The target was an anti-sigma factor antagonist from Planctomycetota: MEQGQPRIEIEYGLDVTFATFTEEKILEEQQIKELQDALDAVIEKNENKKLILNFVNVKFMTSAVLGLLVRVHKKVIELGGKLQLSNLDSNLRRVFEITQLTKVFDIS

The starting binder was a nanobody of 116 residues: QLQLVESGGGLVQAGGSLRLSCTASGSIFLMGWFRQGPGKEREFVAVIDRDEVLTYYVDSVKGRFTISRDNAKNTLYLQMNSLKSEDTAVYYCAALGFYGVFQLYWGKGTRVTVSS

Modelled complex:
């Protein structure tokens, strides 16, 4: 039996690191905790490089994922890096727009 | 689902102060205030996250309004100082619930009138 599939696929580049969420739904507290732990490790290794979080697979998430994103943003900035969110589903992106979180997060 | 109840609106003279409250029926990650003035579309005022790490204000209220929250009471506040006639509006509380779908829930609003 294979030990669980990775929740995030990482590609370390020279100037930028890509982290792709592999799951369509990010709804459970334990799931989000595991994502937080994995991203903490990536951030420490990434140092001051740009980090792109790729939401291409994500269709549904809870608001607790936004808490994860705020935490990640703070940690990345503290290390002198930059955070970008990419490929947000249009319905998810609309919430960021309405709440003005597009002025906090770099979203493409 | 998540229910939001605003209070604290009223009539106040320009230069005065008012404190709005919004109580939620459940745990809230992100809360904010919006307002709709006479003949205008609803506009963003301020937002605050659960841990108060992220706060953001529309430029027209920055320095005059302070958003805050009491997580033990599931309550959001908006302290409005140095009020101007252009602050006259129905103020709406909005929230993203901590659980459930990623969408905004809205209160019914509380009216603020600033007289000159």
């Amino acid at each position: 039996m294979e030990q669980g599939q990775p929740r995030i696929e990482i590609e370390y580049g020279l100037d930028v690191t890509f982290a792709t969420f592999t799951e369509e739904k990010i709804l459970e507290e334990q799931q989000i905790k595991e994502l937080q732990d994995a991203l903490d490790a990536v951030i420490e290794k990434n140092e001051n490089k740009k980090l792109i979080l790729n939401f291409v697979n994500v269709k549904f998430m809870t608001s607790a994922v936004l808490g994860l994103l705020v935490r990640v943003h703070k940690k990345v900035i503290e290390l002198g890096g930059k955070l970008q969110l990419s490929n947000l589903d249009s319905n998810l992106r609309r919430v960021f727009e309405i709440t003005q979180l597009t002025k906090v997060f770099d979203i493409s | 689902q998540l229910q939001l109840v605003e209070s604290g609106g009223g009539l106040v003279q320009a230069g005065g102060s008012l404190r709005l409250s919004c109580t939620a029926s459940g745990s809230i990650f992100l809360m904010g205030w919006f307002r709709q003035g006479p003949g205008k579309e609803r506009e963003f005022v301020a937002v605050i996250d659960r841990d108060e790490v992220l706060t953001y204000y529309v430029d027209s209220v920055k320095g005059r309004f302070t958003i805050s929250r009491d997580n033990a009471k599931n309550t959001l506040y908006l302290q409005m100082n140095s009020l101007k006639s252009e602050d006259t509006a129905v103020y709406y509380c909005a929230a993203l619930g901590f659980y459930g779908v990623f969408q905004l829930y809205w209160g019914k609003g509380t009216r603020v009138t600033v007289s000159s």

The site was largely helical and hydrophobic, taking in target Leu66, Val70, Val95, Ile98 and Leu101. Target Met61 to Ala64 offered backbone for hydrogen bonding, and target Lys74 supplied a positive charge. Numbering ran sequentially along each chain, with no antibody scheme. All the structures and binding outcomes here were computed, and none was measured. Each mutant was built from the best design so far, the template, and replaced it only by scoring above it.

We began with Phe29→Ile + Gly97→Arg. Binder Phe29 had rested against target Leu66 and Gly67, while Gly97 made a backbone hydrogen bond to target Ser63. The mutant was predicted to bind worse and could not be placed reliably. An arginine may have crowded that close backbone approach, though either substitution could have been responsible.

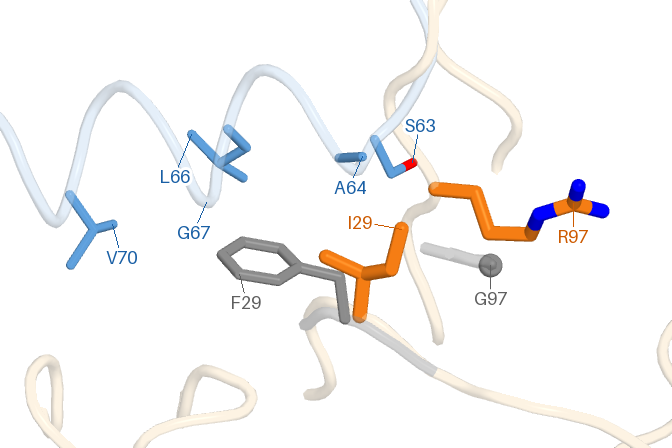
Phe29→Ile + Gly97→Arg are overlaid on the template's pose near target Ser63, Leu66 and Gly67, with old side chains gray, new ones orange and target residues blue. These views use one predicted model apiece and draw its polar contacts as dashes; only those that persist from model to model count as bonds in the text.

Next came Leu54→Ile + Phe98→Ile + Phe102→Met. In the binder, Leu54 had touched target Val70, Leu101 and Val104, and Phe98 had grazed target Ser63 and Ala64. Binder Phe102 had paired backbones with target Met61 and reached target Leu92, Val95 and Phe96, among others. Predicted binding was stronger, and all three substitutions entered the template.

Binder Ile54 kept the same partners, and Ile98 remained peripheral. Met102 held the backbone bond but touched less of the target, and binder Leu30 lost target Leu66, so the contacts did not explain the gain.

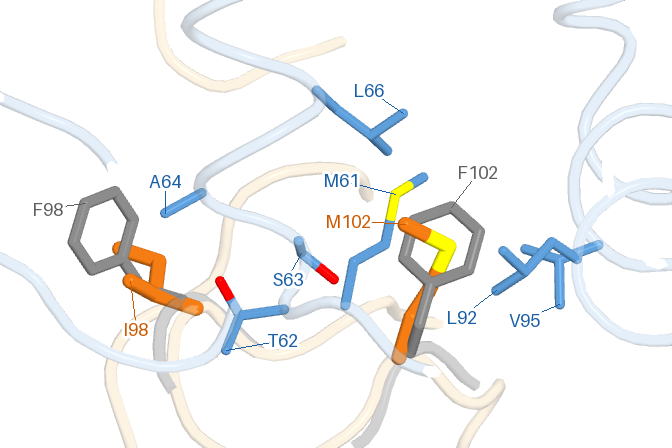
Phe102→Met + Phe98→Ile are shown with target Met61 to Ala64, Leu66 and Val95.

In Gly100→Leu + Leu104→Val, the glycine had only brushed target Met61 to Ser63, whereas the leucine had lain against target Ile98 and Thr99. This mutant scored far below the template, with no dependable pose. Valine may have been too short to reach the helix, or leucine too bulky for binder position 100.

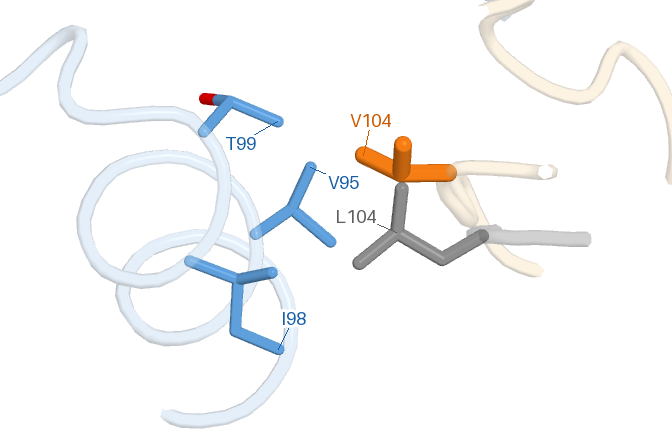
Leu104→Val is shown beside target Val95, Ile98 and Thr99.

Tyr56→Leu + Leu96→Ile changed residues that had touched target Lys103 and Val95, respectively. Predicted binding was about the same, so the template stood. Binder Leu56 now met target Gln100 and Val104, Ile96 added target Ser63, and binder Ile98 gained a backbone hydrogen bond to that serine. The mutant seemed to have traded contacts for others of similar worth.

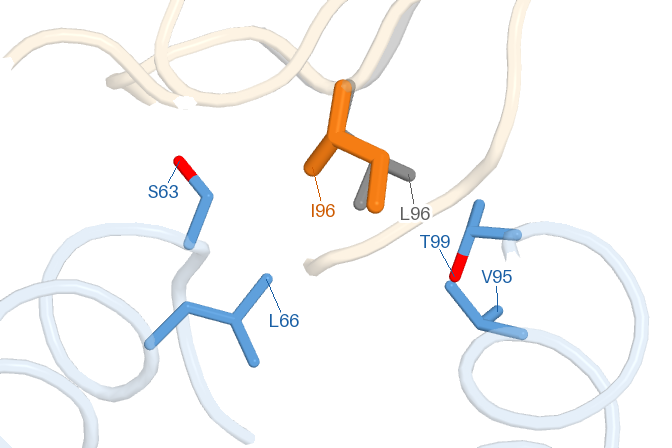
Leu96→Ile is shown among target Ser63, Leu66, Val95 and Thr99.

Ile54→His + Gly97→Tyr altered the residue facing target Val70, Leu101 and Val104, along with the glycine bonded to target Ser63. The pair was predicted to bind far worse, and no convincing complex emerged. A polar ring plausibly suited that hydrophobic patch poorly, and tyrosine may have lacked room.

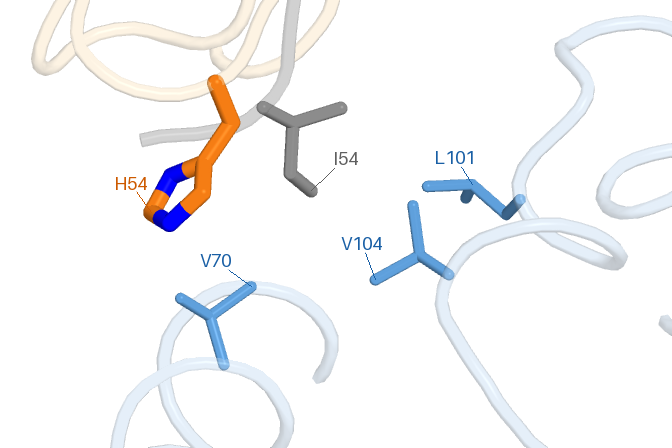
Ile54→His is overlaid on the template's pose beside target Val70, Leu101 and Val104.

Ile54→Thr + Val101→Tyr revisited the same isoleucine and replaced a valine that had leaned on target Phe60. Predicted binding was far weaker, and the placement was uncertain. Threonine kept the branching of isoleucine but brought a hydroxyl and less hydrocarbon, a likely cost, although the tyrosine could have contributed too.

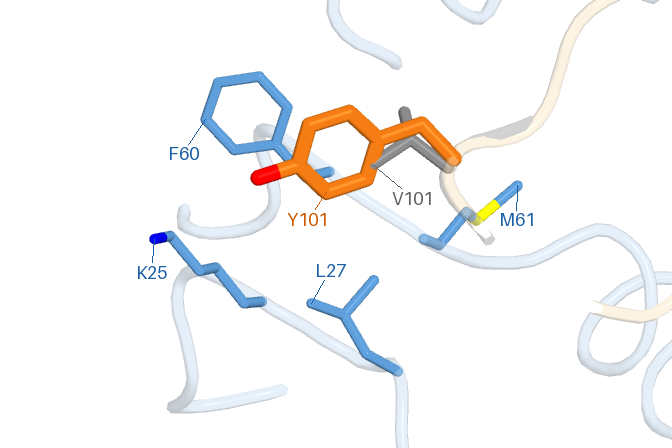
Val101→Tyr is shown with target Lys25, Leu27, Phe60 and Met61.

Then came Leu30→Ile + Gly100→Pro. The leucine had contacted target Thr99 and Leu101, and the glycine had skimmed target Met61 to Ser63. The mutant scored far below the template and gave no trustworthy pose. Proline may have restricted the binder loop, or branching nearer the backbone may have spoiled the fit at position 30.

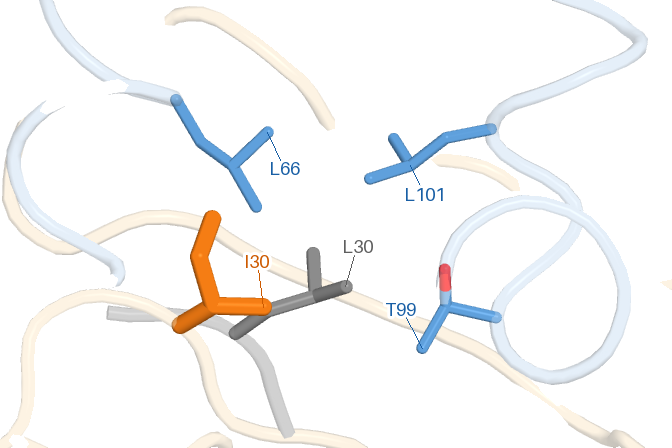
Leu30→Ile is shown against target Leu66, Thr99 and Leu101.

Leu30→Thr + Val101→Trp replaced that same leucine and the valine beside target Phe60. It was predicted to bind far worse. With no reliable structure to inspect, the plausible causes were lost hydrophobic surface at binder position 30 and an oversized ring at 101.

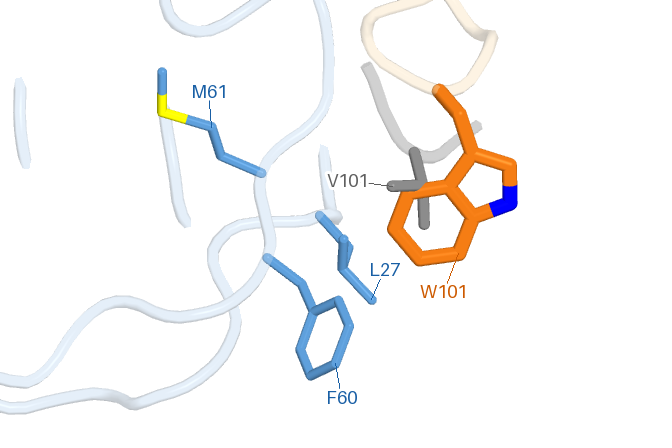
Val101→Trp is shown near target Leu27, Phe60 and Met61.

Leu96→Trp + Leu104→Ser changed two leucines facing one helix, the first at target Val95 and the second at target Ile98 and Thr99. Predicted binding was far weaker, with no clear docking position. One side chain grew while the other became small and polar, and either could have disrupted the packing along that helix.

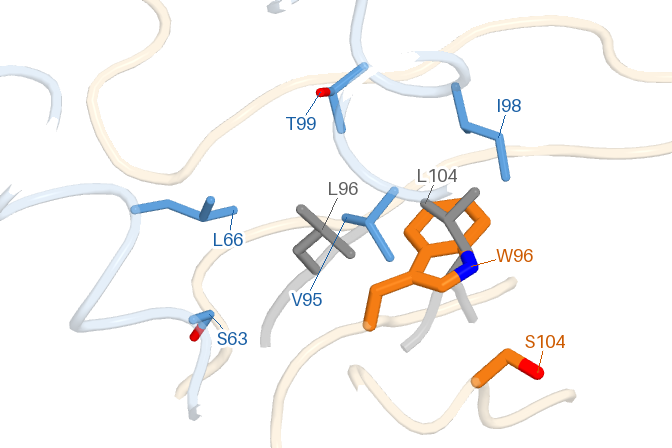
Leu96→Trp + Leu104→Ser are shown with target Val95, Ile98 and Thr99.

Gly97→His + Gly100→Asn + Leu104→Phe involved both glycines near target Ser63 and the leucine on target Ile98 and Thr99. This mutant scored below the template, and its pose was unresolved. All three substitutions added bulk, which suggested crowding without showing where.

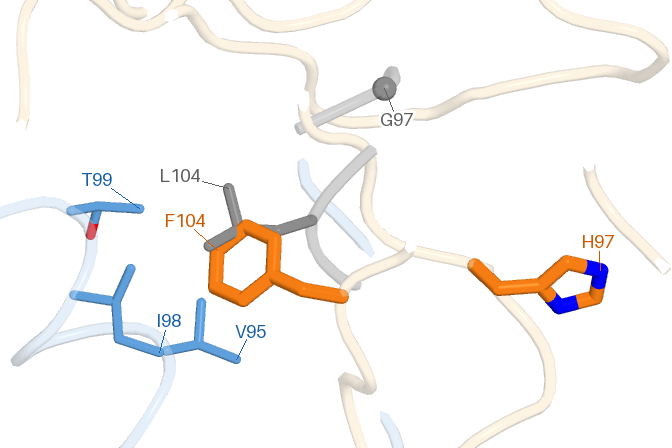
Leu104→Phe + Gly97→His are shown with target Val95, Ile98 and Thr99.

In Val53→Asp + Gly100→Ser, the valine had touched target Val70, and the glycine had lain at the fringe of target Met61 to Ser63. Predicted binding was essentially unchanged, and neither substitution was kept. Binder Asp53 retained target Val70 and formed a salt bridge with target Lys74, while Ser100 made only glancing contact. The cost of taking water away from the charges may have offset their attraction.

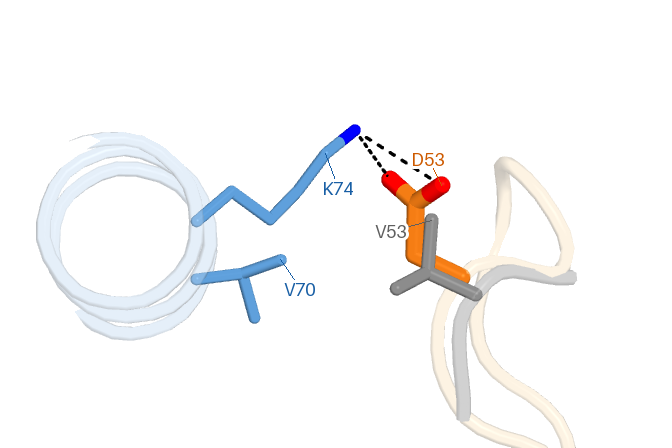
Val53→Asp is shown beside target Val70 and Lys74.

Phe29→Gln + Ile54→Thr replaced the ring lying on target Ser63, Leu66 and Gly67 and the isoleucine on target Val70, Leu101 and Val104. The mutant was predicted to bind far worse and had no credible pose. Both substitutions offered polar groups to largely nonpolar surface, probably with little to compensate for burying them.

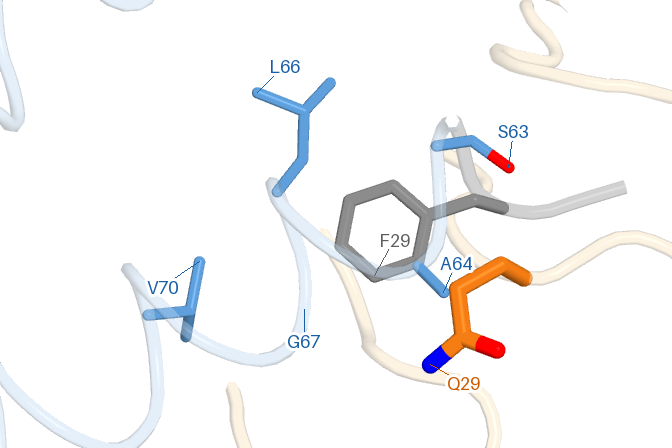
Phe29→Gln is shown with target Ser63, Leu66, Gly67 and Val70.

Phe29→Val + Gly100→Ser changed the same ring and the glycine that grazed target Met61 to Ser63. It scored far above the template and took its place. Binder Val29 kept target Ser63 and Leu66 but released Gly67. Backbone-to-backbone hydrogen bonds appeared between binder Ser100 and target Ser63, and between binder Ile98 and target Ala64. Binder Leu30 regained target Leu66, while binder Val101 left target Phe60.

The serine had made no such bond when Phe29 was present. Perhaps the smaller valine let the binder loop settle against the target's backbone, although neither substitution was tested alone.

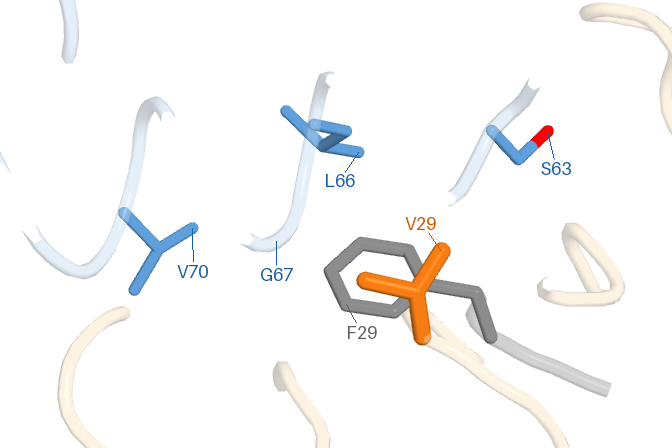
Phe29→Val is shown with target Ser63, Leu66, Gly67 and Val70.

Leu96→Lys + Ser100→Asp followed, at the leucine on target Val95 and the serine now bonded to target Ser63. Predicted binding was far weaker, and the complex could not be modelled with confidence. Burying a charge, whether against valine or beside paired backbones, was a likely penalty.

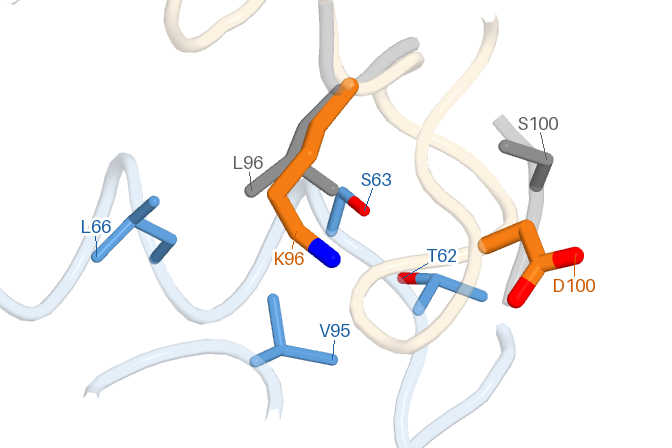
Leu96→Lys + Ser100→Asp are overlaid on the template's pose near target Thr62, Ser63, Leu66 and Val95.

The next mutant was Val53→Asp + Ile98→Leu + Val101→Leu. In the binder, Val53 had touched target Val70 and Lys74, Ile98 had bonded to target Ala64, and Val101 had brushed target Met61 to Ser63. It scored about level with the template and was set aside. The salt bridge to target Lys74 returned and binder Leu98 preserved the backbone bond. However, binder Ile54 lost target Phe105 and Gly97 lost its bond to target Ser63, possibly cancelling any benefit.

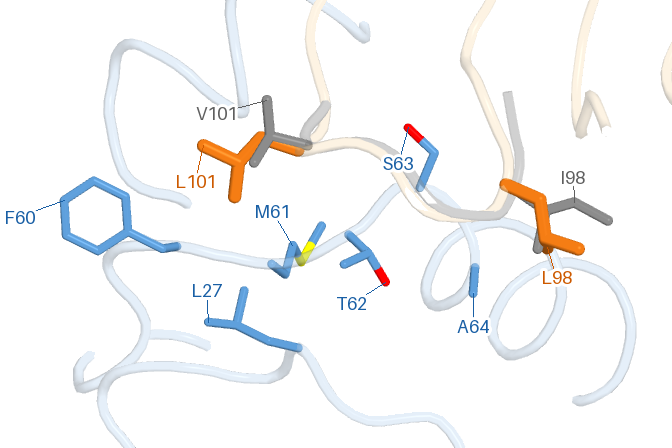
Ile98→Leu + Val101→Leu are shown with target Leu27 and Phe60 to Ala64.

Ile28→Ala + Val101→Leu combined a position lacking any consistent target contact with the valine that skimmed target Met61 to Ser63. The mutant was predicted to bind better and became the template. Binder Ala28 still had no steady partner, binder Leu101 added a faint touch on target Leu27, and binder Tyr99 lost target Glu29. These contacts left the improvement unexplained, though an effect on loop shape was possible.

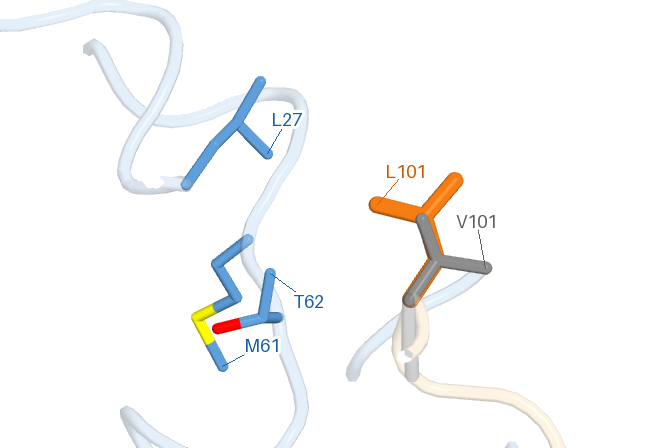
Val101→Leu is shown near target Leu27, Met61 and Thr62.

Val29→Phe + Val53→Asp exchanged one valine on target Ser63 and Leu66 and another on target Val70 and Lys74. Predicted binding was weaker. The ring lay across target Leu66, Gly67 and Val70, and the salt bridge formed, but binder Leu30 lost target Leu66 and binder Ile54 lost target Leu101. Since the aspartate had appeared in two neutral mutants, the likelier cause was the ring displacing its neighbors.

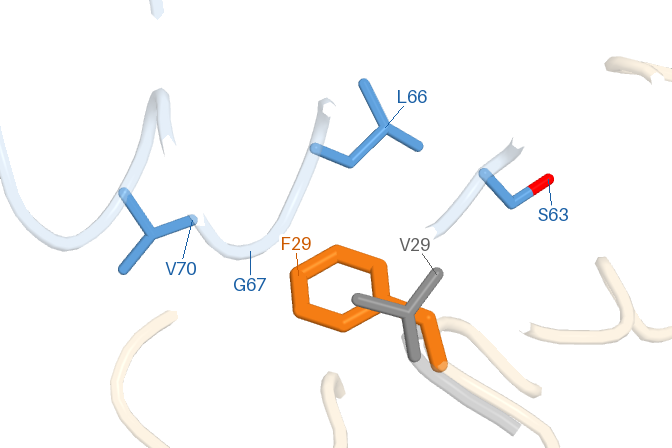
Val29→Phe is shown against target Ser63, Leu66, Gly67 and Val70.

Val29→Phe + Val53→Asp + Met102→Leu repeated that pair and added the methionine, which had contacted target Met61 to Ser63, Leu92, Val95 and Phe96. This mutant scored far below the template. Binder Leu102 kept the backbone bond and gained target Leu66, but no longer packed against target Met61, Thr62 or Phe96. Only this substitution separated it from the previous mutant, suggesting that the longer, flexible methionine fitted better, at least in that background.

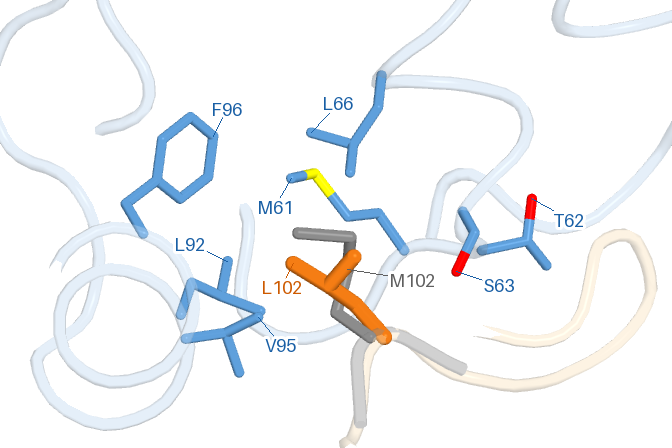
Met102→Leu is shown among target Met61, Leu66, Leu92, Val95 and Phe96.

In Ile54→Leu + Ile98→Leu, the first isoleucine had nestled among target Val70, Leu101, Val104 and Phe105, and the second had bonded to target Ala64. The mutant was predicted to bind worse. Both leucines kept the same partners, so the contacts gave no reason. Side-chain shape at binder position 54 may have mattered, since Leu98 had earlier appeared in a neutral mutant.

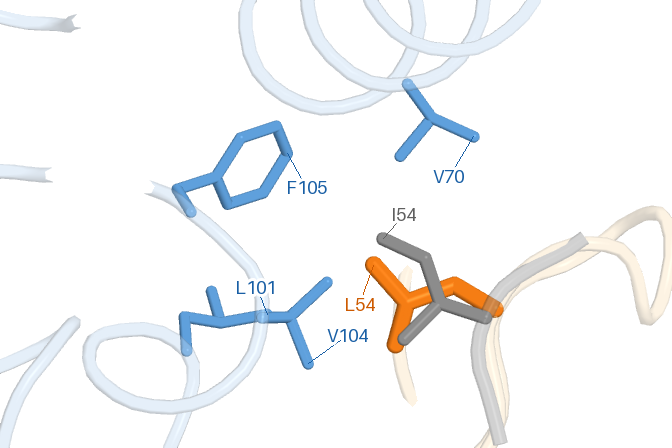
Ile54→Leu is shown with target Val70, Leu101, Val104 and Phe105.

The best design overall carried Ile28→Ala + Phe29→Val + Leu54→Ile + Phe98→Ile + Gly100→Ser + Val101→Leu + Phe102→Met. It had a confidently modelled interface and was predicted to bind far better than the starting nanobody.

Its sequence was: QLQLVESGGGLVQAGGSLRLSCTASGSAVLMGWFRQGPGKEREFVAVIDRDEVITYYVDSVKGRFTISRDNAKNTLYLQMNSLKSEDTAVYYCAALGIYSLMQLYWGKGTRVTVSS

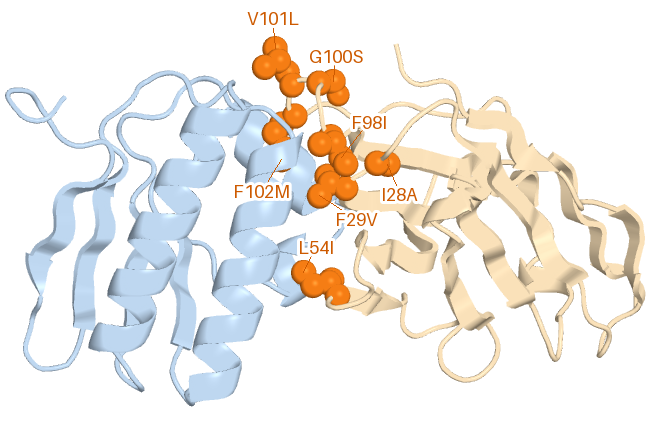
The whole final complex is shown with the target pale blue, the binder pale orange and side chains that differ from the start as orange spheres.

So what did this target want from a binder? The predictions favored a loop lying along its backbone, with binder Gly97 and Ser100 bonded to target Ser63, binder Ile98 to target Ala64, and binder Met102 to target Met61. That arrangement went with small residues at binder positions 97 and 100, a compact valine at 29, and a methionine at 102 reaching target Leu92, Val95 and Phe96.

Around that loop, they favored medium-sized aliphatic side chains: binder Leu30 on target Leu66, Thr99 and Leu101, binder Ile54 in the patch around target Val70 and Val104, and binder Leu96 and Leu104 along the helix bearing target Val95 to Thr99. Binder Phe34 and Phe44 also met that region but were never varied.

The predictions disfavored mutants with polar or charged residues at those aliphatic positions, bulky replacements for the binder's Gly97, leucine, proline, asparagine or aspartate at 100, or large aromatics at 96 and 101. A salt bridge to target Lys74 brought no evident predicted gain. Because substitutions always came in groups, these preferences were firmer as a pattern than at any single position.